Client: The target is a Streptomyces acyl carrier protein: MTTDPTAMRILAEITAMLVQTVGDEFLLAEEVTFDTTFNEDLALESIEFVALAELLRQRYGAAADLISFLAEKDMEEILALTVGDLVAHISGTPVSAPAA

The starting binder is a nanobody: QVQLVESGGRLVQTGGSLRLSCAASGDIFSLKLMGWFRQAPGKEREFVAAIRLADGSTYYADSVAGRFTISRDNAKNTVALQMNSLKPEDTAIYYCAASSGLRLVERYAYWGQGTQVTVSS

Predicted complex (target, then binder):
Amino acid sequence: MTTDPTAMRILAEITAMLVQTVGDEFLLAEEVTFDTTFNEDLALESIEFVALAELLRQRYGAAADLISFLAEKDMEEILALTVGDLVAHISGTPVSAPAA
Amino acid sequence: QVQLVESGGRLVQTGGSLRLSCAASGDIFSLKLMGWFRQAPGKEREFVAAIRLADGSTYYADSVAGRFTISRDNAKNTVALQMNSLKPEDTAIYYCAASSGLRLVERYAYWGQGTQVTVSS
């Protein structure tokens, strides 16, 4: 979690990509946050995920290769993946550790 | 587990009005969206209307905008679809749908069994 202006900008850009990918059926796009999950909250179909991956590559280049990002994760991590995790990956900011 | 029960479907004349109701029960507190889809014979199911449960914001398909109104009952967990100026093209099975996610998608939505609306010429 962060209030970093760069992270907020990337969140907004990813939200726009999600709206572009999903279209008019993305009724609650304004509720996307860093905690929004790709699996349960967004429920992306495979073709939507591929489209998102292409938009990310176009905007951020190789640093945002979604396939490589997911390759590092086990299935439990992928099922829990949040938009915030992707933002952290793109910005180069480490994924937030649990509060201690 | 969320259960959705639609009611109110019937035969009506062109130009008439009809009110559909959908009651939700079960584990309903995580729901964010409720809405209506319809499926005419030989066609794919299509979006009709939705309401955001948090603040009552409404969304409509272009084909019904201005004629249909989705609303939330004050008793909560019930949504209604007021259908005015009905056309034969509105003939379909109407399905209530609900979701705890940010979209009403078939894979991750709860669905009712449907209620038949028939609009005669």

Which site are we discussing?

Consultant: A stretch of target loops and helices from Val22 to Glu48, where acidic and hydrophobic side chains mingle. Numbering is sequential along each chain, not by an antibody scheme. All structures and binding effects here are predictions and may be mistaken. Each trial is compared with the incumbent, the best design so far.

Client: Does Arg52Lys with Arg103Phe leave binding unchanged?

Consultant: No, predicted binding goes down. CDR2 keeps its positive charge, while CDR3 trades one for an aromatic ring. Neither the start nor this variant has a reliable placement on the target, so contacts offer no explanation.

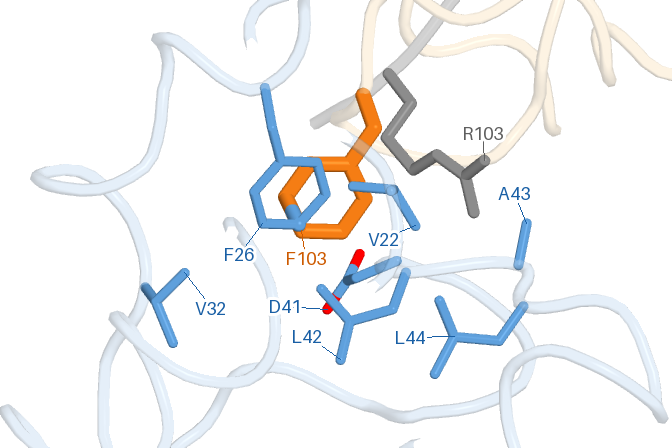
Arg103Phe near target Phe26 and Leu42, with the old side chain gray, the new one orange and target residues blue. The close-ups each come from a single predicted structure, whose polar contacts are dashed; the text goes by what most predictions agree on, which may be fewer bonds.

Client: Predict the consequence of Leu33Tyr with Tyr59Val for target engagement.

Consultant: Probably weaker engagement, as modelled. CDR1 gains a ring and CDR2 loses one, but the binding position is still too uncertain to say why.

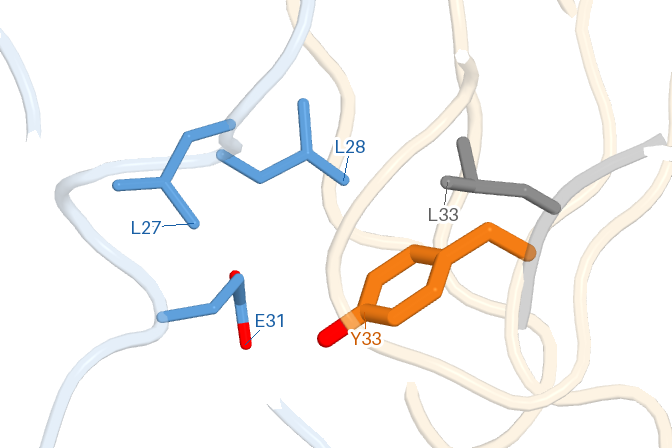
Leu33Tyr with target Leu27, Leu28 and Glu31.

Client: Is Arg103Ile expected to be affinity-enhancing or affinity-reducing?

Consultant: Expected to be reducing. Removing a positive charge might cost attraction to this acidic target, though no trustworthy pose supports that. The start remains the incumbent.

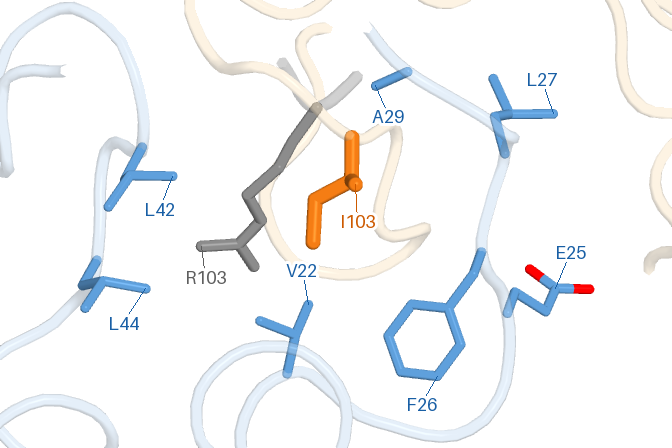
Arg103Ile with target Val22, Glu25, Phe26 and Leu42.

Client: Should the Arg52Val, Leu104Phe variant bind worse than the incumbent?

Consultant: No, it is predicted to bind better, and both replacements carry forward. A well-defined pose appears, with Val52 in CDR2 resting against target Leu28 and Glu31. Phe104 in CDR3 makes no consistent contact. A compact hydrophobic residue plausibly suits the neighbouring leucine, but the credit belongs to the pair.

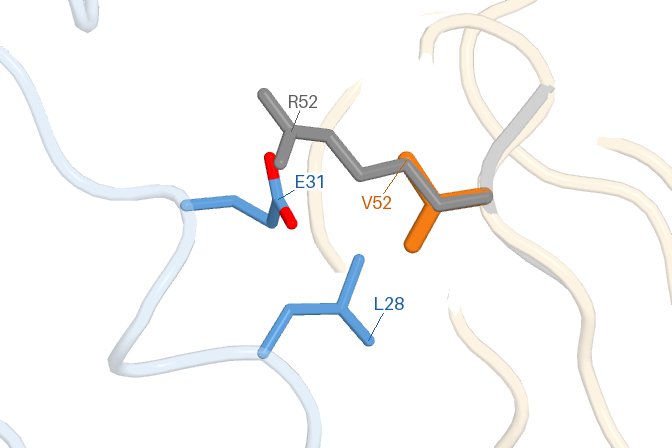
Arg52Val with target Leu28 and Glu31, the old binder laid onto the new pose.

Client: Verdict on Arg103His?

Consultant: Strongly detrimental in the prediction. In the incumbent, Arg103 lies against target Val22, Phe26 and Leu42, forms salt bridges with Glu25 and Glu48, and hydrogen-bonds to the backbone of Leu42 and Ala43. Histidine is shorter and mostly neutral, so it probably cannot maintain that network, and the pose becomes uncertain.

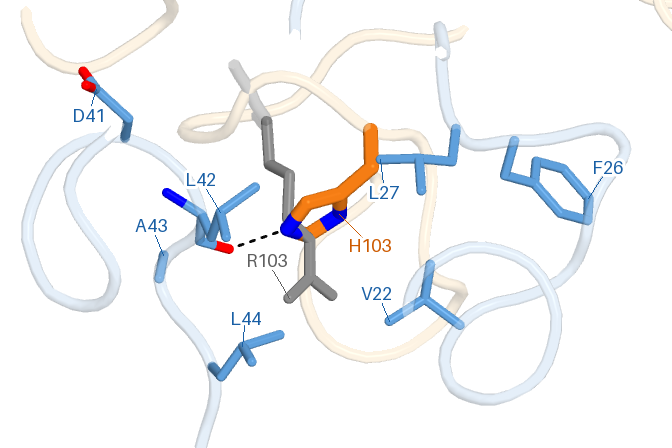
Arg103His with target Val22, Phe26, Leu42 and Ala43.

Client: Does Asp55Lys with Arg103Tyr leave binding unchanged?

Consultant: No, predicted binding falls sharply, and no dependable pose remains. Asp55 in CDR2 sits near the like charge of target Glu31, so lysine looks sensible. Any benefit may be swamped by losing the Arg103 salt bridges, although the two effects cannot be separated.

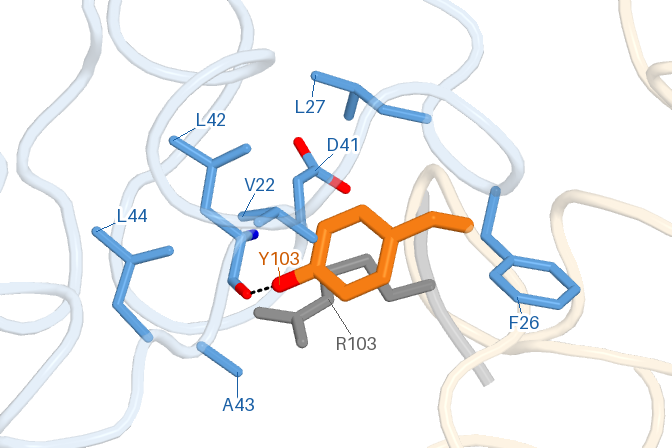
Arg103Tyr with target Val22, Phe26 and Leu42.

Client: Predict the consequence of Val52Ile with Arg103His.

Consultant: Probably much weaker engagement, with no settled pose in the model. Isoleucine adds a carbon beside target Leu28 and Glu31. Since His103 is already damaging alone, we learn only that Ile52 does not rescue it.

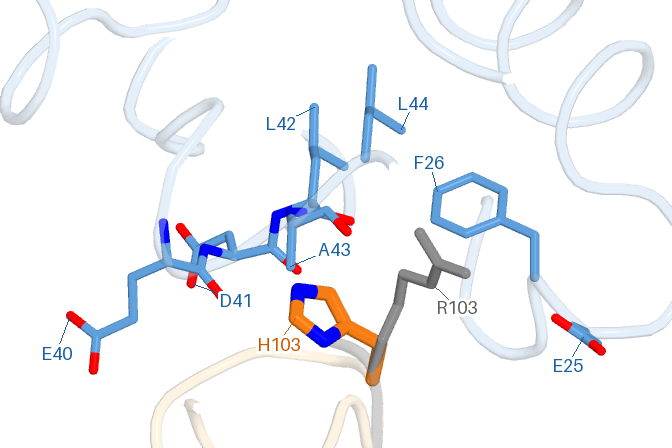
Arg103His near target Glu25, Phe26 and Leu42, the variant laid onto the earlier pose.

Client: Is Tyr59Phe expected to enhance or reduce affinity?

Consultant: Expected to reduce it greatly. Tyr59 in CDR2 leans on target Leu28, and removing just its hydroxyl leaves the placement unresolved. That hydroxyl has no evident hydrogen bond here, so the contacts do not explain the loss.

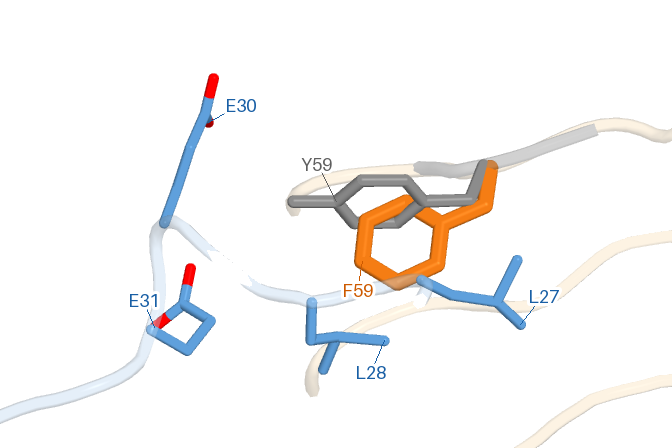
Tyr59Phe near target Leu28, Glu30 and Glu31, the variant laid onto the earlier pose.

Client: We are choosing designs to keep, so should Leu33His bind worse than the incumbent?

Consultant: Yes, far worse by prediction, without a reliable pose. Leu33 in CDR1 also meets target Leu28, and a polar ring is presumably a poor partner for that greasy side chain.

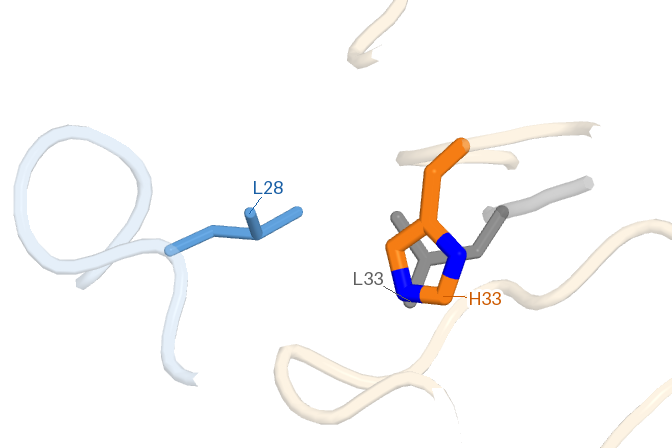
Leu33His with target Leu28.

Client: Verdict on Val52Arg with Val105Thr?

Consultant: Predicted to be very detrimental, and the pose is lost. Val105 in CDR3 only grazes target Ala43, whereas Val52 sits against Leu28 and Glu31. That makes the returning arginine the likelier culprit, though threonine is not cleared.

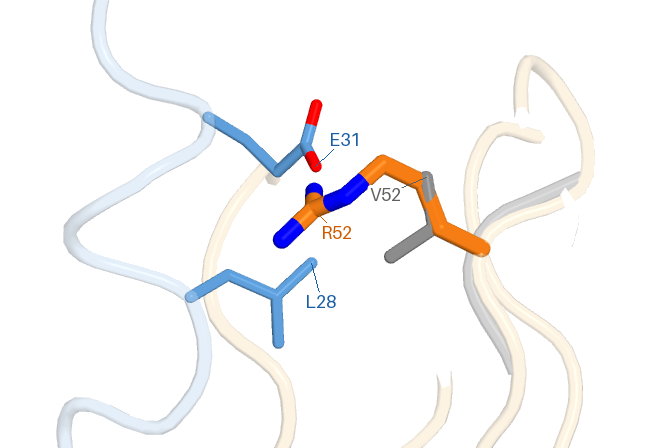
Val52Arg with target Leu28 and Glu31, the variant laid onto the earlier pose.

Client: Does Val105Arg with Tyr108Ser leave binding unchanged?

Consultant: No, computed binding goes up, and both CDR3 replacements join the incumbent. Where valine merely brushed target Ala43, Arg105 lies along Glu25 and Ala43 and forms salt bridges with Glu25, Glu45 and Glu48. Ser108 lightly touches target Glu40 and Ala43, where tyrosine had no lasting contact. A long, positive side chain suits that acidic cluster, but neither replacement is tested alone.

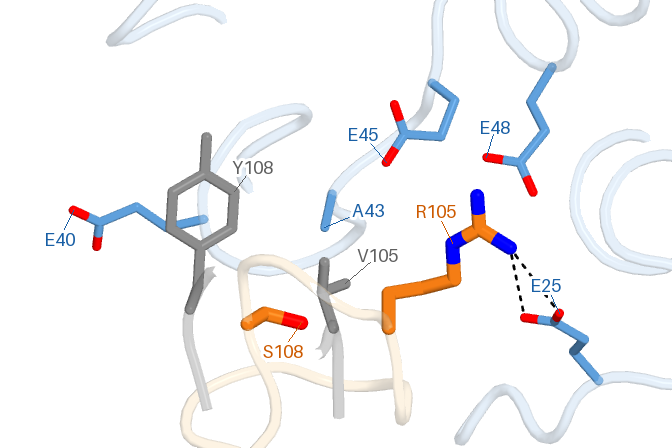
Val105Arg and Tyr108Ser with target Glu25, Glu40, Ala43, Glu45 and Glu48.

Client: What do you predict for engagement with Gly101Tyr?

Consultant: Probably weaker engagement, as computed. Gly101 in CDR3 skims target Glu40 and Asp41, while tyrosine presses against both and Ala43. Elsewhere, binder Leu102 exchanges target Val32 for Leu42, binder Leu33 loses target Phe26, and binder Val52 and Phe104 gain contacts. The loop may need glycine's small size or flexibility; added contact is no guarantee of improvement.

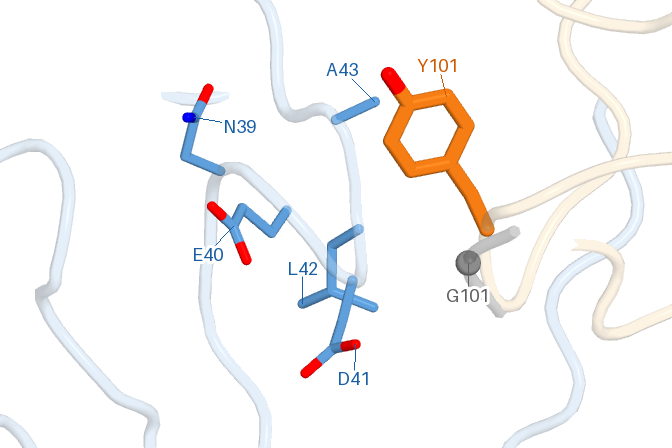
Gly101Tyr with target Glu40, Asp41 and Ala43.

Client: Is Phe104Leu with Arg105Leu expected to be enhancing or reducing?

Consultant: Expected to be strongly reducing. Phe104 now contacts target Phe26, and Leu104 keeps that contact while adding a backbone hydrogen bond. Leu105 still touches target Glu25 but gives up arginine's salt bridges, and binder Lys32 loses its own with target Asp41. The missing charge pairing is the likelier cause.

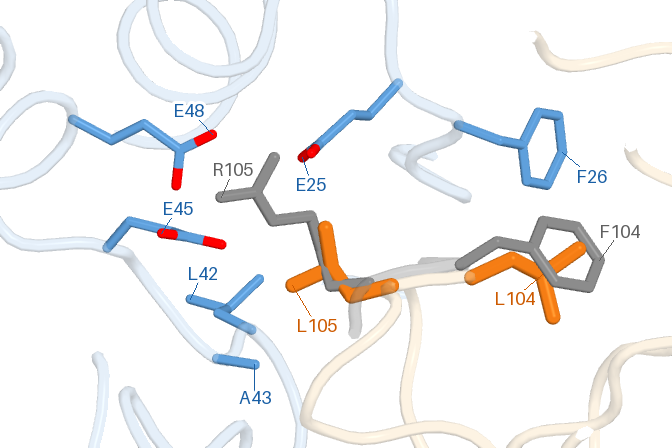
Phe104Leu and Arg105Leu with target Glu25, Phe26, Glu45 and Glu48.

Client: Should Tyr59Asp bind worse than the incumbent?

Consultant: Yes, the prediction is worse. Tyrosine spans target Phe26, Leu28 and Glu30, but aspartate reaches only Phe26, and binder Arg103 loses target Leu27. A short, negative side chain seems ill suited to a hydrophobic patch edged with glutamates.

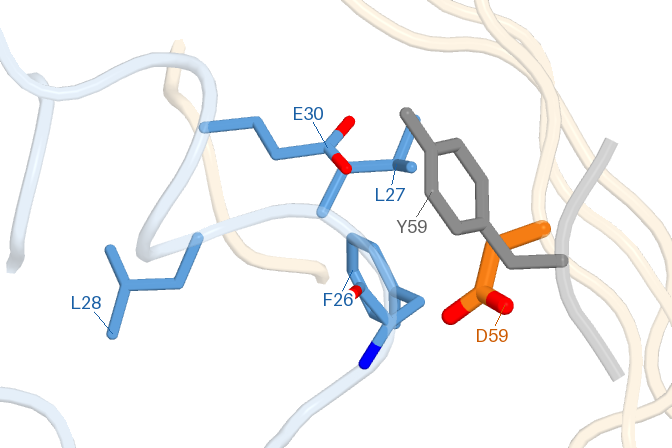
Tyr59Asp with target Phe26, Leu28 and Glu30.

Client: Verdict on Arg103Ile in the current incumbent?

Consultant: Highly beneficial in the prediction, so it is kept. Isoleucine retains target Leu27 and Leu42, giving up Val22, the salt bridges to Glu25 and Glu48, and a backbone hydrogen bond. The interface shifts too: binder Phe37 meets target Phe26 as binder Leu33 and Ala50 leave it, binder Val52 moves from target Leu28 to Glu31, and binder Tyr59 hydrogen-bonds to that glutamate.

This same replacement is unfavourable in the starting design. Plausibly Arg105 now satisfies the acidic cluster, freeing position 103 to match the target's leucines, though the other intervening replacements may contribute.

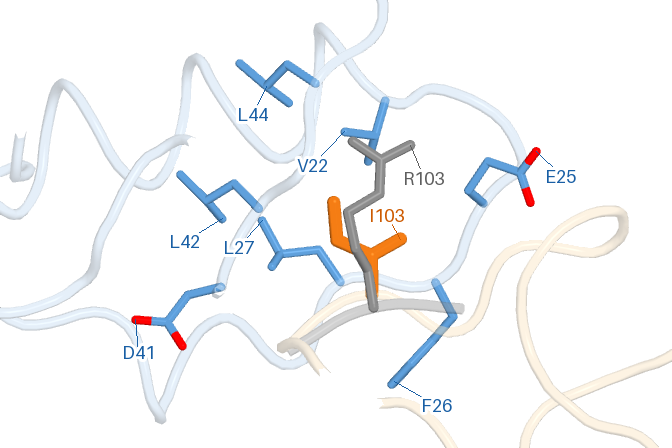
Arg103Ile with target Glu25, Phe26, Leu27 and Leu42.

Client: Does Leu33Pro leave binding unchanged?

Consultant: No, modelled binding goes up, and proline stays. It only brushes target Leu28, which leucine rested against, so the contacts do not explain the gain. Proline might stiffen CDR1 while remaining compact and nonpolar, unlike the tyrosine and histidine tried there.

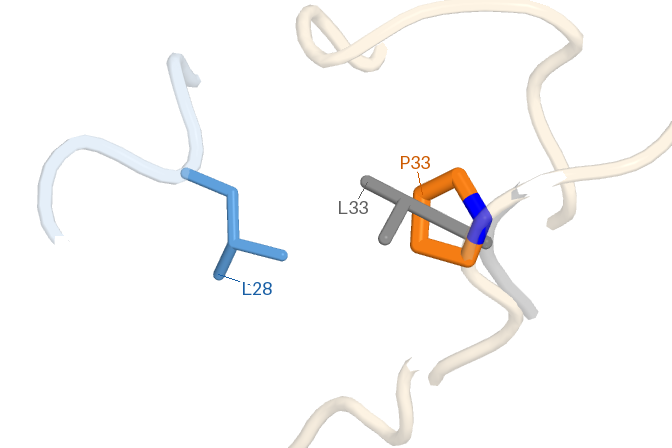
Leu33Pro with target Leu28.

Client: Predict the consequence of Leu102Thr for engagement.

Consultant: Probably far weaker engagement, and the modelled pose loses definition. Leu102 in CDR3 nestles against target Glu31, Val32 and Asp41, with backbone hydrogen bonds to Leu28 and Asp41. Threonine could make those bonds in principle, so leucine's hydrophobic shape probably holds the backbone in position.

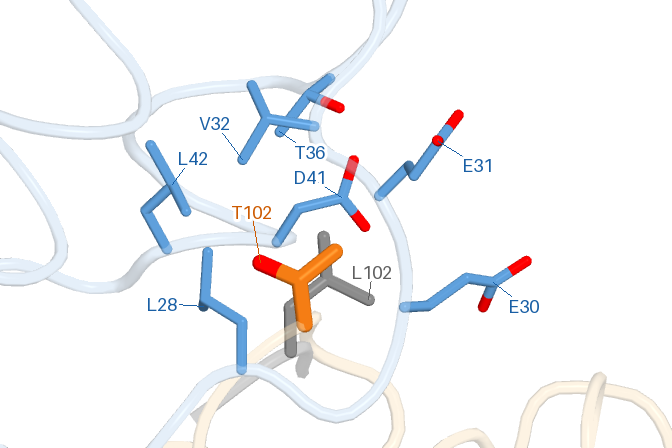
Leu102Thr with target Leu28, Glu31, Val32 and Asp41.

Client: Is Ala50Arg with Tyr59Phe expected to be enhancing or reducing?

Consultant: Expected to be greatly reducing. Ala50 in CDR2 fits against target Leu28, whereas arginine only skims Asp24, Glu25, Leu27 and Leu28. Phe59 moves to target Asp24 and Glu25, abandoning tyrosine's contacts with Leu28 and Glu30 and its hydrogen bond to Glu31. Binder Ile103 gains target Val22, but binder Phe37, Phe47 and Phe104 all lose target Phe26. Arginine's bulk may displace the target, although Tyr59Phe alone is also harmful in an earlier design.

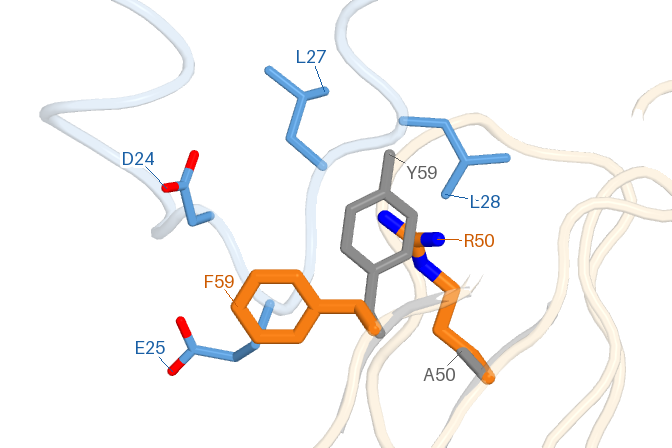
Ala50Arg and Tyr59Phe with target Asp24, Glu25, Leu27 and Leu28, the old binder laid onto the new pose.

Client: Should Leu102Arg bind worse than the incumbent?

Consultant: Yes, it is predicted to be much worse, with no credible pose. Target Glu31 and Asp41 might seem to invite arginine. Taken with the threonine result, though, this suggests the space beside target Val32 calls for a snug hydrophobic residue.

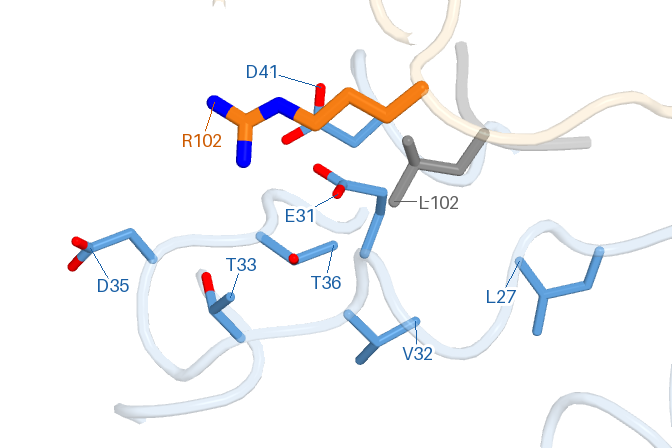
Leu102Arg with target Glu31, Val32 and Asp41, the variant laid onto the earlier pose.

Client: Which design is best overall?

Consultant: The one carrying Leu33Pro, Arg52Val, Arg103Ile, Leu104Phe, Val105Arg and Tyr108Ser: QVQLVESGGRLVQTGGSLRLSCAASGDIFSLKPMGWFRQAPGKEREFVAAIVLADGSTYYADSVAGRFTISRDNAKNTVALQMNSLKPEDTAIYYCAASSGLIFRERSAYWGQGTQVTVSS

It is predicted to bind far better than the start, with a confidently modelled interface.

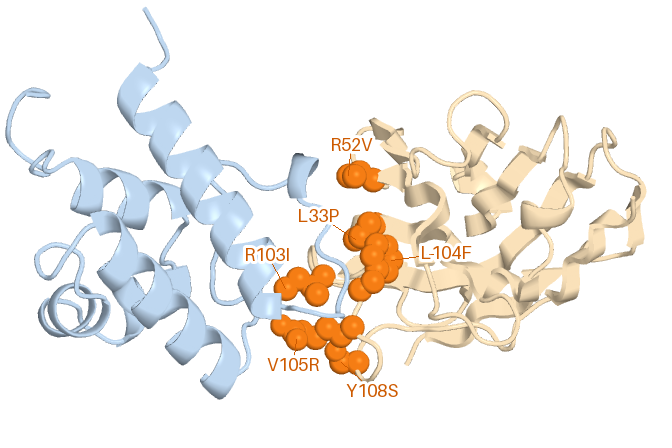
The final complex, target pale blue and binder pale orange, with side chains that differ from the start as orange spheres.

Client: What does this target want from a binder?

Consultant: The predictions favour hydrophobic packing around its Phe26, Leu27 and Leu28, with positive charge placed at the acidic margins. CDR3 carries much of the interface. It needs leucine at 102 against target Val32, isoleucine at 103 against target Leu27 and Leu42, and a hydrophobic residue at 104 against target Phe26, with backbone hydrogen bonds from 102 and 104. Arginine at 105 pairs with target Glu45 and Glu48, and the backbone of binder Glu106 hydrogen-bonds to target Glu25.

Outside CDR3, framework Phe37 and Phe47 help enclose target Phe26, and binder Lys32 pairs with target Asp41. Near target Leu28 and Glu31, the favoured binder residues are compact and nonpolar at 33, 50 and 52, with tyrosine at 59 supplying both a ring and a hydroxyl.

The predictions argue against bulk at binder positions 50 and 101, polar rings at 33, polar or charged residues at 102, and losing Tyr59. They also discourage removing the arginine at 103 unless another, such as Arg105, already serves the target's glutamates.